# Substitutions in a minibinder against NEDD8

An exposed isoleucine sits at the centre of a hydrophobic patch on the β-sheet of the ubiquitin-like protein NEDD8, flanked by a leucine, a histidine and a valine. This face was the target of an 89-residue minibinder. All structures and binding effects described here were computed, not measured.

Target sequence: MLIKVKTLTGKEIEIDIEPTDKVERIKERVEEKEGIPPQQQRLIYSGKQMNDEETAADYKIQGGSVLHLVLAPRGGLLYHCPSIQIHS

Starting binder sequence: GSVEDLSPEELKELLSYYGAMKIQYKLMVEDEPEYYPVPEEVIRRSRRQLRKALEELRSEAFRRAVRKSGKIDPEEYEELIREIEEMLQ

Modelled complex:
């Protein structure tokens, strides 16, 4: 089934998933299209953040459903690394 | 022209958008920012946007729309509001 994934900036992609696909697999499909590692992805449906271990069917996602993607701000925002907080 | 004119699917998408705004703000302010610095102006803009979303979510028109949709869990809608309120305290 075809679903849309949108960002808060208005970018959108379409991905093909099955009801049995886990959320982690959905994030892998997003990575294939956008190059974003799943660890940096947060998927939201119907106001709730989706858990990797659950399936599209668990969230009642259907063809034409819209998911929102939020990117975790990390790695790519590293301008300089502060000292490690182990023994400060 | 109001949120009450939205289809159930459009309303669900709008709730997902507000949920995404909440998660974005949470990542900026509650995660370890020393590893992932976000400019203060970006945080302030996100907070303003989330406050506007909260005002819309709390409106009587929005509550009526959620009740009439039949496709939105009222408890999840109320939980979204509470979570945003707590973040903006």
């Amino acid at each position: 089934m075809l679903i849309k994934v949108k960002t808060l900036t208005g970018k959108e992609i379409e991905i093909d998933i099955e009801p049995t696909d886990k959320v982690e697999r959905i994030k892998e499909r997003v990575e294939e299209k956008e190059g974003i590692p799943p660890q940096q992805q947060r998927l939201i449906y119907s106001g709730k953040q989706m858990n990797d271990e659950e399936t599209a069917a668990d969230y009642k996602i259907q063809g034409g459903s819209v998911l929102h993607l939020v990117l975790a701000p990390r790695g790519g925002l590293l301008y300089h690394c502060p000292s490690i907080q182990i023994h400060s | 022209g109001s949120v009450e004119d939205l289809s159930p699917e459009e309303l669900k998408e709008l709730l997902s958008y507000y949920g995404a705004m909440k998660i974005q703000y949470k990542l900026m302010v509650e995660d370890e920012p020393e590893y992932y610095p976000v400019p203060e102006e970006v945080i302030r803009r996100s907070r303003r946007q989330l406050r506007k979303a909260l005002e819309e979510l709390r409106s009587e028109a929005f509550r009526r729309a959620v009740r009439k949709s039949g496709k939105i869990d009222p408890e999840e809608y109320e939980e979204l509001i509470r979570e945003i309120e707590e973040m903006l305290q």

In the starting model, the binder's first helix lay across the patch around target Ile44, touching Leu8, His68 and Val70. Binder Glu13 and Glu76 formed salt bridges with target Lys6 and Lys48, respectively, and a binder loop reached target Pro73.

## 1. Mutant A20L, K22L, E34Q, E76R

The first mutant combined A20L, K22L, E34Q and E76R. Binder Ala20 in helix 1 had rested on target Leu8 and His68, and Glu76 in helix 4 had paired with target Lys48. Binder Lys22 and Glu34 had no lasting target contact.

Together, the substitutions appeared to lower predicted affinity, so the starting design remained the running best. The mutant could not be placed reliably on the target. Crowding by Leu20 and repulsion between Arg76 and target Lys48 were plausible causes, but neither was isolated.

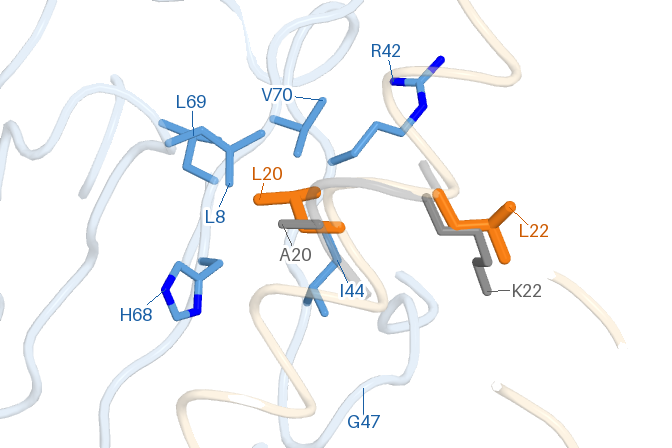
A20L and K22L laid onto the earlier pose, with old side chains in gray, new ones in orange and target residues, including Leu8, Ile44 and His68, in blue. Here and below, any dashes link polar atoms that lie close in one sampled model; the description keeps to bonds found in a majority of the models.

## 2. Mutant K12R, S16E, K71Y, E86R

K12R and S16E altered helix 1, while K71Y and E86R fell outside the interface. Binder Lys12 had touched target Ser46. Binder Ser16 had lain against target Tyr45 and His68, hydrogen-bonding to the backbone of Ser46 and Gly47.

Once these substitutions were made, the binder was predicted to grip more loosely than the running best, and they were dropped. No dependable binding arrangement emerged. Glutamate may have fitted poorly in the serine's place, although the other substitutions could have contributed.

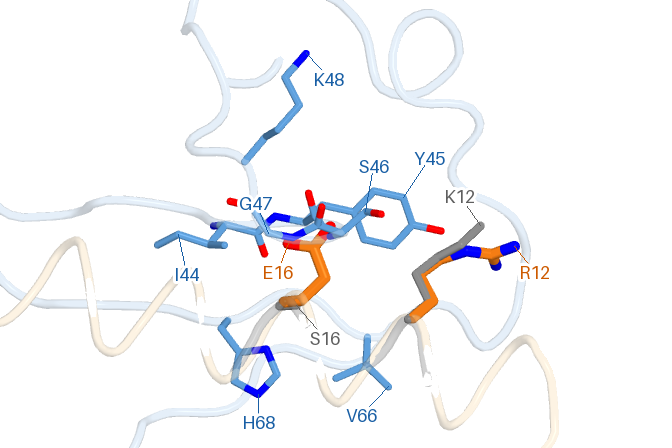
S16E and K12R laid onto the earlier pose, near target Tyr45, Ser46, Gly47 and His68.

## 3. Mutant Q49N

Q49N shortened an amide side chain in binder helix 2, where Gln49 had made no persistent contact with the target.

The mutant was expected to bind more tightly than the running best, and it took that place. Asn49 made no persistent contact either, so the contacts did not explain the gain.

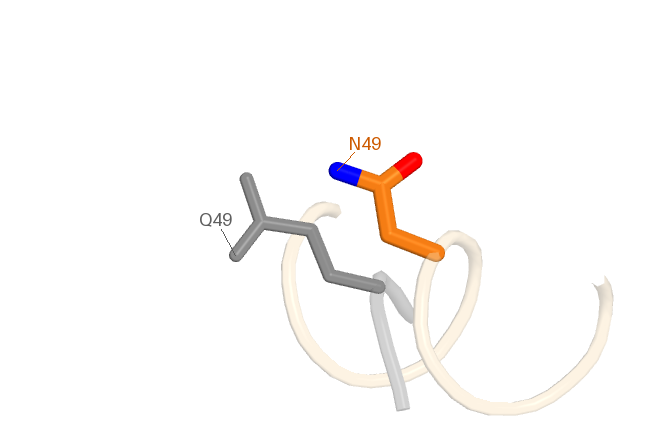
Q49N, with no target residue near enough to be drawn.

## 4. Mutant K12R, S16E, E32I, Y35V

K12R and S16E were joined by the loop substitutions E32I and Y35V. In the running best, binder Lys12, Glu32 and Tyr35 had touched target Ser46, Ala72 and Pro73, respectively. Binder Ser16 had made its hydrogen bonds while nestled against target Ile44, Tyr45 and His68.

Predicted binding was sharply down, and the running best stood. The mutant had no well-defined position on the target. Suspicion fell on K12R and S16E, which it shared with mutant 2, but the loop changes may have added to the loss.

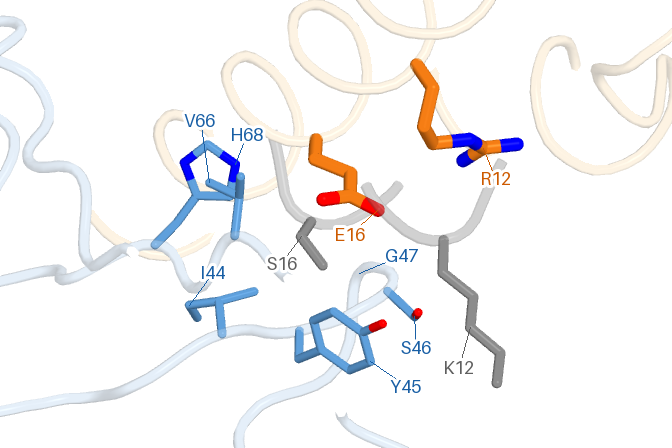
S16E and K12R beside target Ile44, Tyr45, Ser46, Gly47 and His68.

## 5. Mutant E76D

E76D shortened the acidic side chain in binder helix 4 that had leaned on target Lys48 and formed a salt bridge with it.

In this mutant, the modelled association was stronger than in the running best, and E76D was carried forward with Q49N. Asp76 kept both the packing and the salt bridge. With one fewer rotatable bond, aspartate may have held the same charge pair at a smaller cost in flexibility.

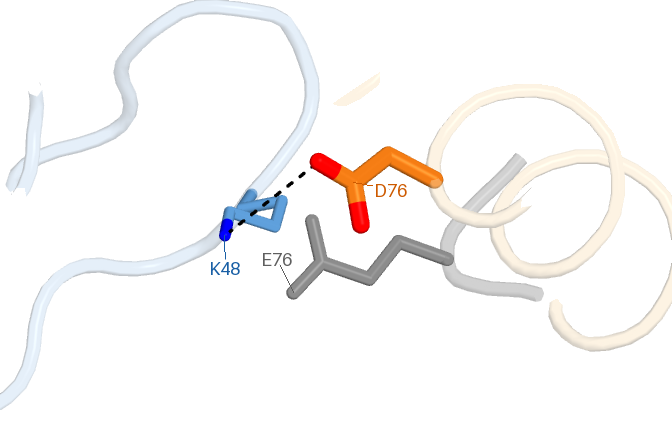
E76D beside target Lys48.

## 6. Mutant L27M

L27M replaced a branched side chain in binder helix 1 with a longer, unbranched one. Leu27 had rested on target Ala72.

The substitution seemed to leave predicted affinity lower, and leucine was retained. Met27 reached target Val70 and Pro73 as well as Ala72, so wider contact did not mean a better design. The cost of ordering a flexible methionine may have outweighed the added packing.

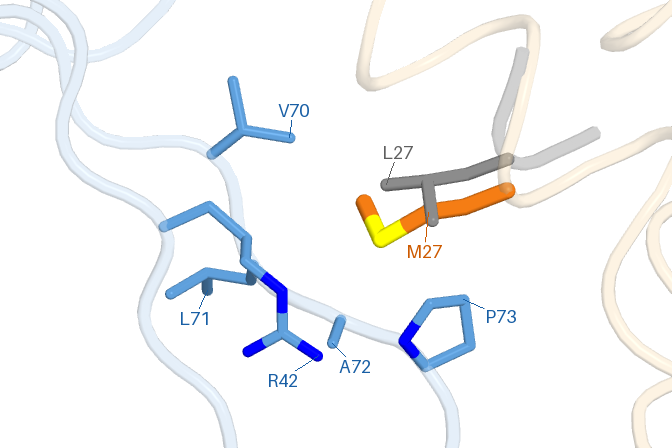
L27M near target Val70, Ala72 and Pro73.

## 7. Mutant S16D

S16D put a carboxylate where binder Ser16 had touched target Ile44, Tyr45 and His68 and hydrogen-bonded to the backbone of Ser46 and Gly47.

With S16D in place, the computed grip was looser than that of the running best, which was kept. Asp16 preserved the hydrogen bonds and lay against target Tyr45 and Ser46, but left Ile44 and His68. The binder shifted, and its Lys12 gained packing with target Tyr45 and a hydrogen bond to Ser46. A larger, charged group was probably costly to bury so close to the target backbone.

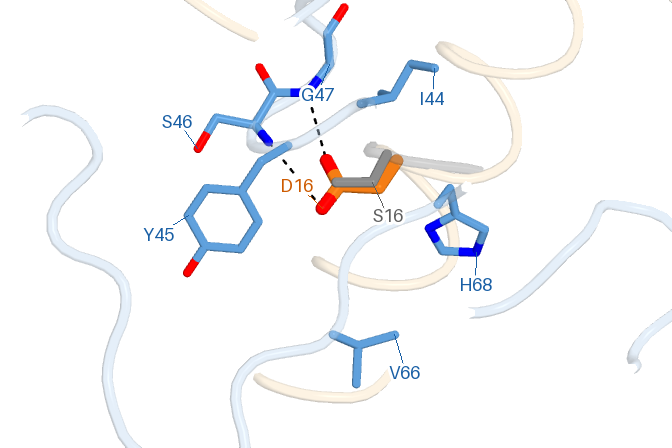
S16D among target Ile44, Tyr45, Ser46, Gly47 and His68.

## 8. Mutant S16E

S16E alone placed a longer acid at the same binder position, where serine had fitted against the target turn containing Ser46 and Gly47.

Compared with the running best, this mutant was expected to bind far more weakly, and it was discarded. No trustworthy model of the complex was obtained. Glutamate presumably added further crowding to the burden of a buried charge, and it could have accounted for the losses in mutants 2 and 4.

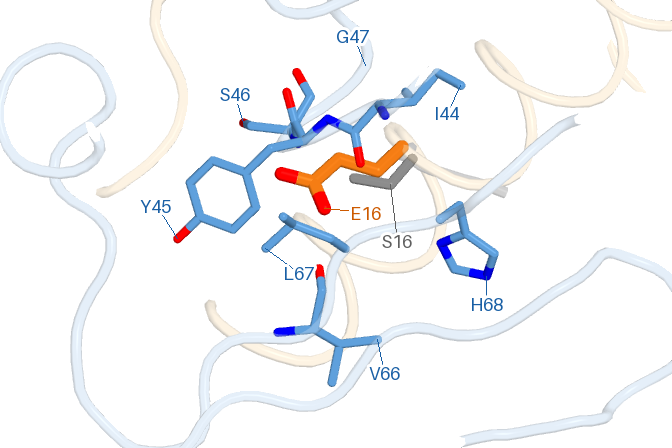
S16E laid onto the earlier pose, near target Tyr45, Ser46, Gly47 and His68.

## 9. Mutant E32D

E32D shortened an acidic residue in a binder loop. In the running best, Glu32 had lain against target Arg74.

Predicted binding was essentially flat, and Glu32 stayed. Asp32 only grazed target Arg74, which suggested that this peripheral contact contributed little.

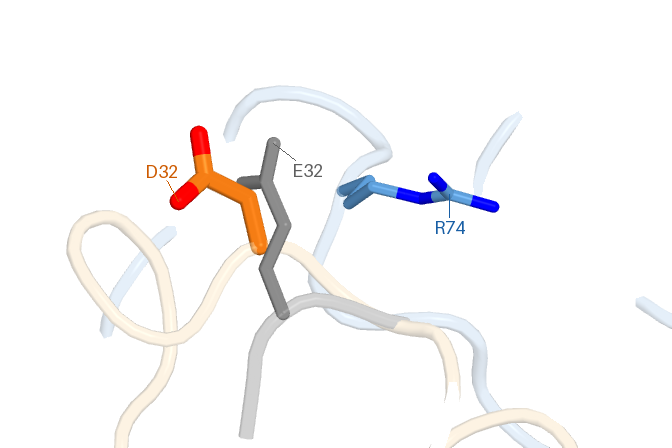
E32D beside target Arg74.

## 10. Mutant R45E

R45E reversed a charge in binder helix 2, where Arg45 had not engaged the target in any consistent way.

The modelled association was weaker than in the running best, and the substitution was not kept. Glu45 also lacked a consistent partner on the target, yet the binder settled in a different position. An indirect electrostatic or structural effect was possible, but direct contacts offered no explanation.

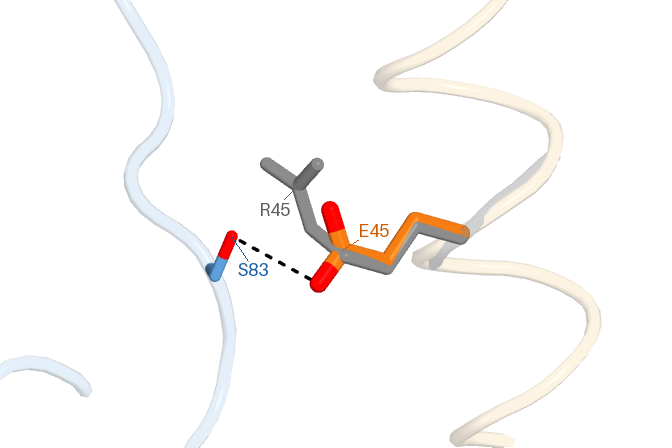
R45E near target Ser83, with the old binder laid onto the new pose.

## 11. Mutant A20Y

A20Y introduced an aromatic ring into binder helix 1, where the methyl group of Ala20 had met target Leu8 and His68.

The substitution appeared to leave predicted affinity much lower, so the running best was unchanged. The binder no longer adopted a reliable pose. Alanine probably let the helix approach the sheet closely, leaving no room for tyrosine, a reading also consistent with the leucine in mutant 1.

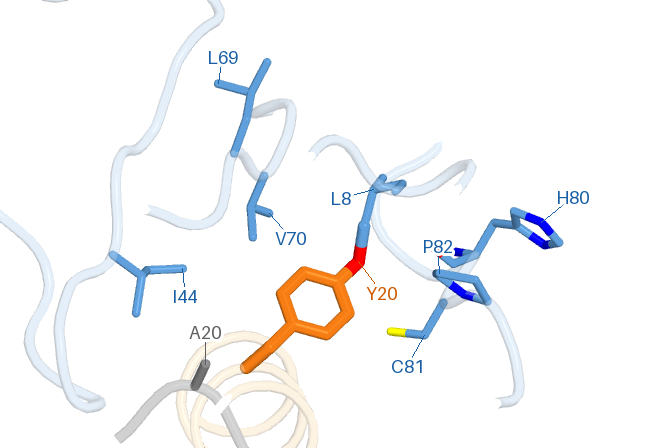
A20Y with target Leu8, Ile44 and Val70.

## 12. Mutant P39N

P39N replaced a binder loop proline that had made no sustained contact with the target.

Once P39N was made, the binder was predicted to grip more tightly, and it became the running best. Asn39 had no sustained contact itself, but binder Glu32 now touched target Ala72, and binder Tyr36 hydrogen-bonded to the backbone of target Leu71. Removing proline's backbone restraint may have let the loop settle against the target.

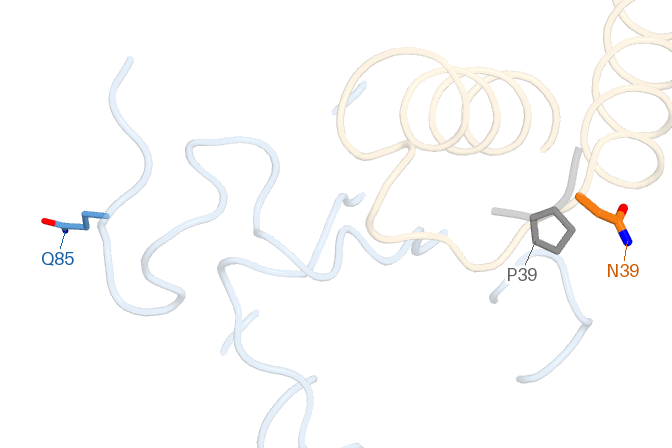
P39N near target Gln85.

## 13. Mutant S16E

S16E was made again, now in the design carrying P39N. Binder Ser16 had still touched target Ile44, Tyr45 and His68 and bonded to the backbone of Ser46 and Gly47.

This mutant was expected to bind much more weakly than the running best, and serine was retained. Again no placement could be trusted. The altered loop apparently did not offset a poor fit in helix 1.

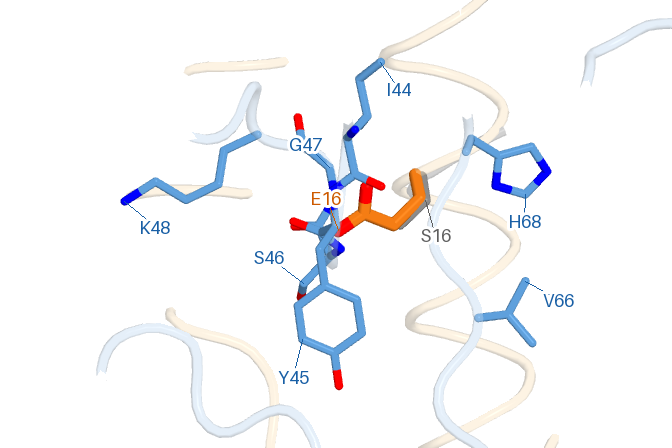
S16E laid onto the earlier pose, near target Ile44, Ser46, Gly47 and His68.

## 14. Mutant L15Y

L15Y placed an aromatic side chain in binder helix 1, where Leu15 had only brushed target Ser46 and Gly47.

Computed binding was up, and L15Y joined the running best. Tyr15 packed against both residues, and binder Lys12 gained hydrogen bonds to target Tyr45 and Ser46. Binder Ser16 traded its packing with target Ile44, Tyr45 and His68 for contact with Ser46. Glycine leaves the backbone exposed, and a flat ring probably covered this turn better than leucine had.

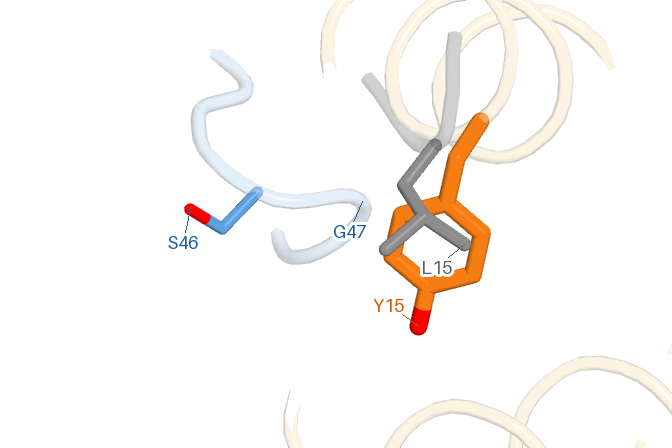
L15Y beside target Ser46 and Gly47.

## 15. Mutant D76S

D76S removed the charge from binder Asp76, which had rested against target Lys48 in a salt bridge.

The predicted association was far weaker than in the running best, and Asp76 stayed. Ser76 hydrogen-bonded to target Lys48, but the salt bridge was gone and the binder moved. A neutral hydroxyl seemed a poor replacement for the negative charge that glutamate and aspartate had both supplied.

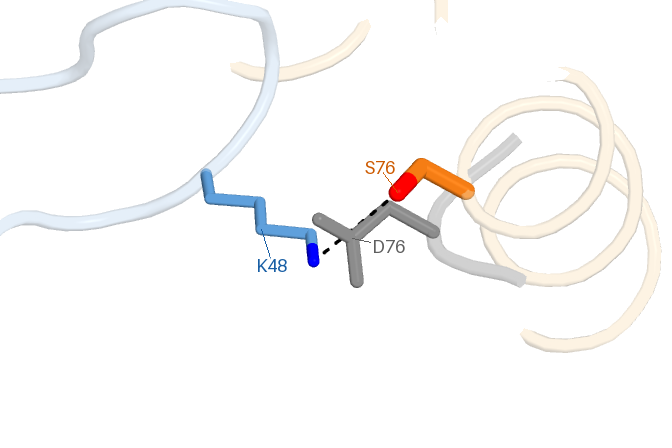
D76S beside target Lys48.

## 16. Mutant G19A

G19A added a methyl group in binder helix 1, where Gly19 had made only glancing contact with target Ile44 and Gly47.

It seemed to leave predicted affinity about where it was, and it was not carried forward. Ala19 packed against target Gly47, but binder Lys12 lost its hydrogen bond to target Ser46. Binder Ser16 and Ala20 also lost packing with target Ser46 and Leu8, respectively. The gain and the losses may have cancelled.

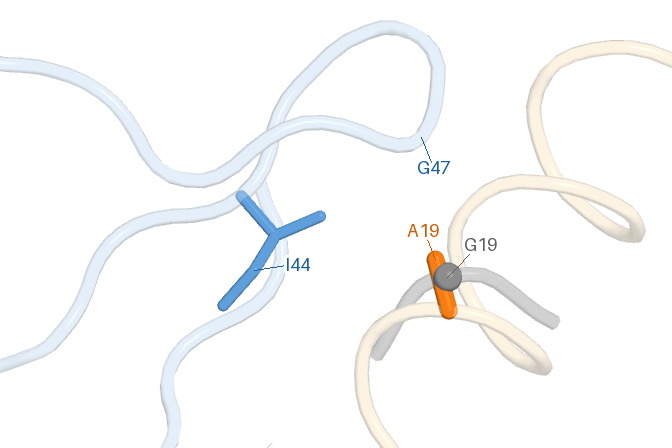
G19A near target Ile44 and Gly47.

## 17. Mutant Y36F

Y36F removed the hydroxyl from binder Tyr36, a loop residue that had lain against target Pro73.

With this substitution, the binder was predicted to grip about as tightly as the running best, which kept its tyrosine. Phe36 preserved the contact with target Pro73, implying that the hydroxyl mattered little.

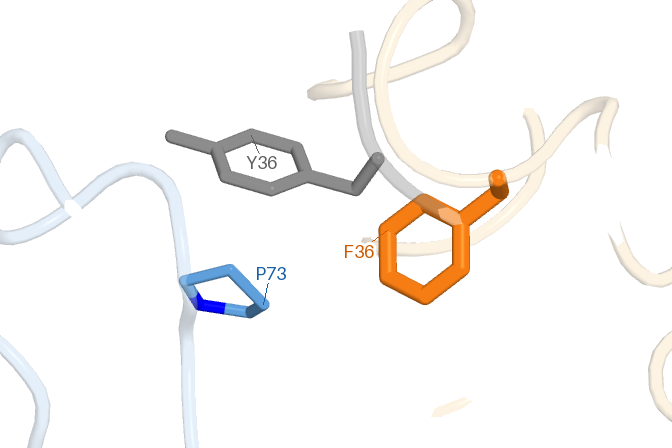
Y36F beside target Pro73, with the old binder laid onto the new pose.

## 18. Mutant Y17R, D31R, Y35D, Y36I

Y17R in helix 1 was combined with the loop substitutions D31R, Y35D and Y36I. Binder Tyr17 had touched target Leu8 and His68 and hydrogen-bonded to the Leu8 backbone. In the binder loop, Asp31 had skimmed target Arg74, Tyr35 had lacked a stable contact, and Tyr36 had rested on target Pro73.

The mutant was expected to bind more tightly, and all four substitutions entered the running best. Arg17 reproduced the tyrosine's contacts, while Arg31 grazed target Pro73 and Asp35 packed against it. Ile36 touched target Pro73 and Arg74, and its backbone hydrogen-bonded to that of Pro73. Binder Glu32 lost its packing and hydrogen bond with target Arg74. A better-seated loop was one possible reason, but no single substitution could be credited.

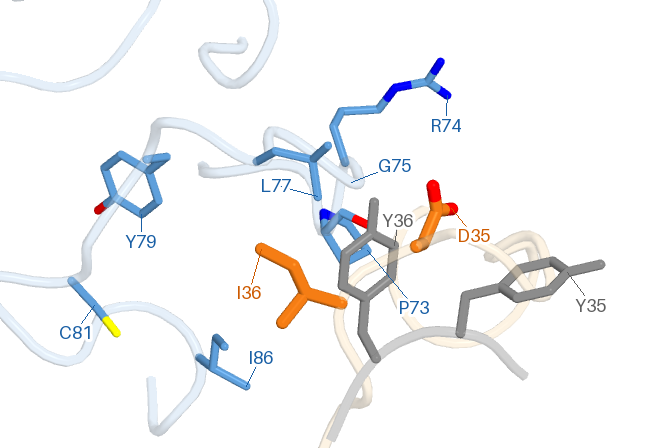
Y36I and Y35D near target Pro73, Arg74, Gly75 and Leu77.

## 19. Mutant I36Y

I36Y restored tyrosine in the binder loop, where Ile36 had contacted target Pro73 and Arg74 and shared a main-chain hydrogen bond with Pro73.

The modelled association was about as strong as in the running best, and Ile36 remained. Tyr36 lay against target Pro73 and Leu77 without the main-chain bond. Neither isoleucine nor that bond therefore seemed essential, and the gain in mutant 18 probably owed more to its other substitutions.

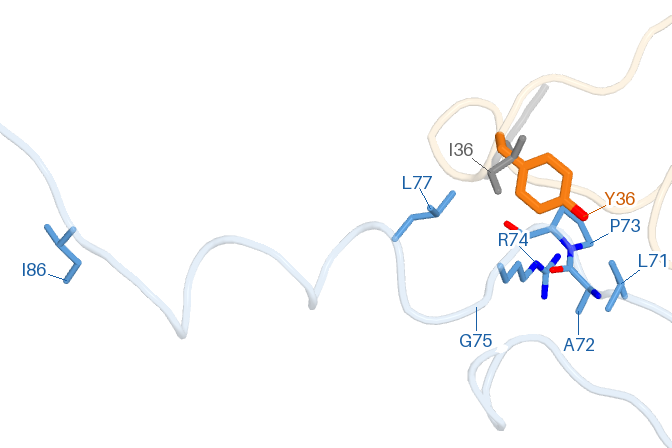
I36Y near target Pro73, Arg74 and Leu77.

## The final design

Mutant 18 was the best overall, carrying L15Y, Y17R, D31R, Y35D, Y36I, P39N, Q49N and E76D. It was predicted to bind far better than the starting design, and its interface was modelled with confidence.

Final binder sequence: GSVEDLSPEELKELYSRYGAMKIQYKLMVEREPEDIPVNEEVIRRSRRNLRKALEELRSEAFRRAVRKSGKIDPEDYEELIREIEEMLQ

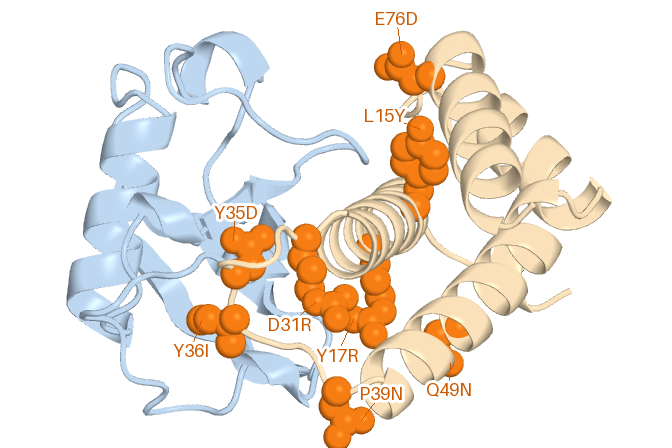
The whole final complex, with the target in pale blue, the binder in pale orange and side chains that differ from the start as orange spheres.

## What NEDD8 wants from a binder

The predictions favored a helix lying close against the hydrophobic patch. Binder Ala20, Met21, Ile23 and Gln24 together covered target Leu8, Ile44, His68 and Val70, and either tyrosine or arginine at binder position 17 supplied packing and a hydrogen bond to the target Leu8 backbone. At the target's Ser46–Gly47 turn, the models preferred a small hydrogen-bonding serine at binder position 16, with a tyrosine beside it at 15.

Around the patch, they favored an acid at binder position 76 facing target Lys48, with aspartate ahead of glutamate. Binder Glu13 paired similarly with target Lys6, although it was never varied. Binder position 36 accepted tyrosine, phenylalanine or isoleucine against target Pro73, and asparagines at 39 and 49 improved predicted binding without lasting contacts of their own.

The changes to avoid in the binder, on these predictions, were an acid at position 16, a bulky residue at 20 and loss of the negative charge at 76. Methionine at 27 and glutamate at 45 were also disfavored.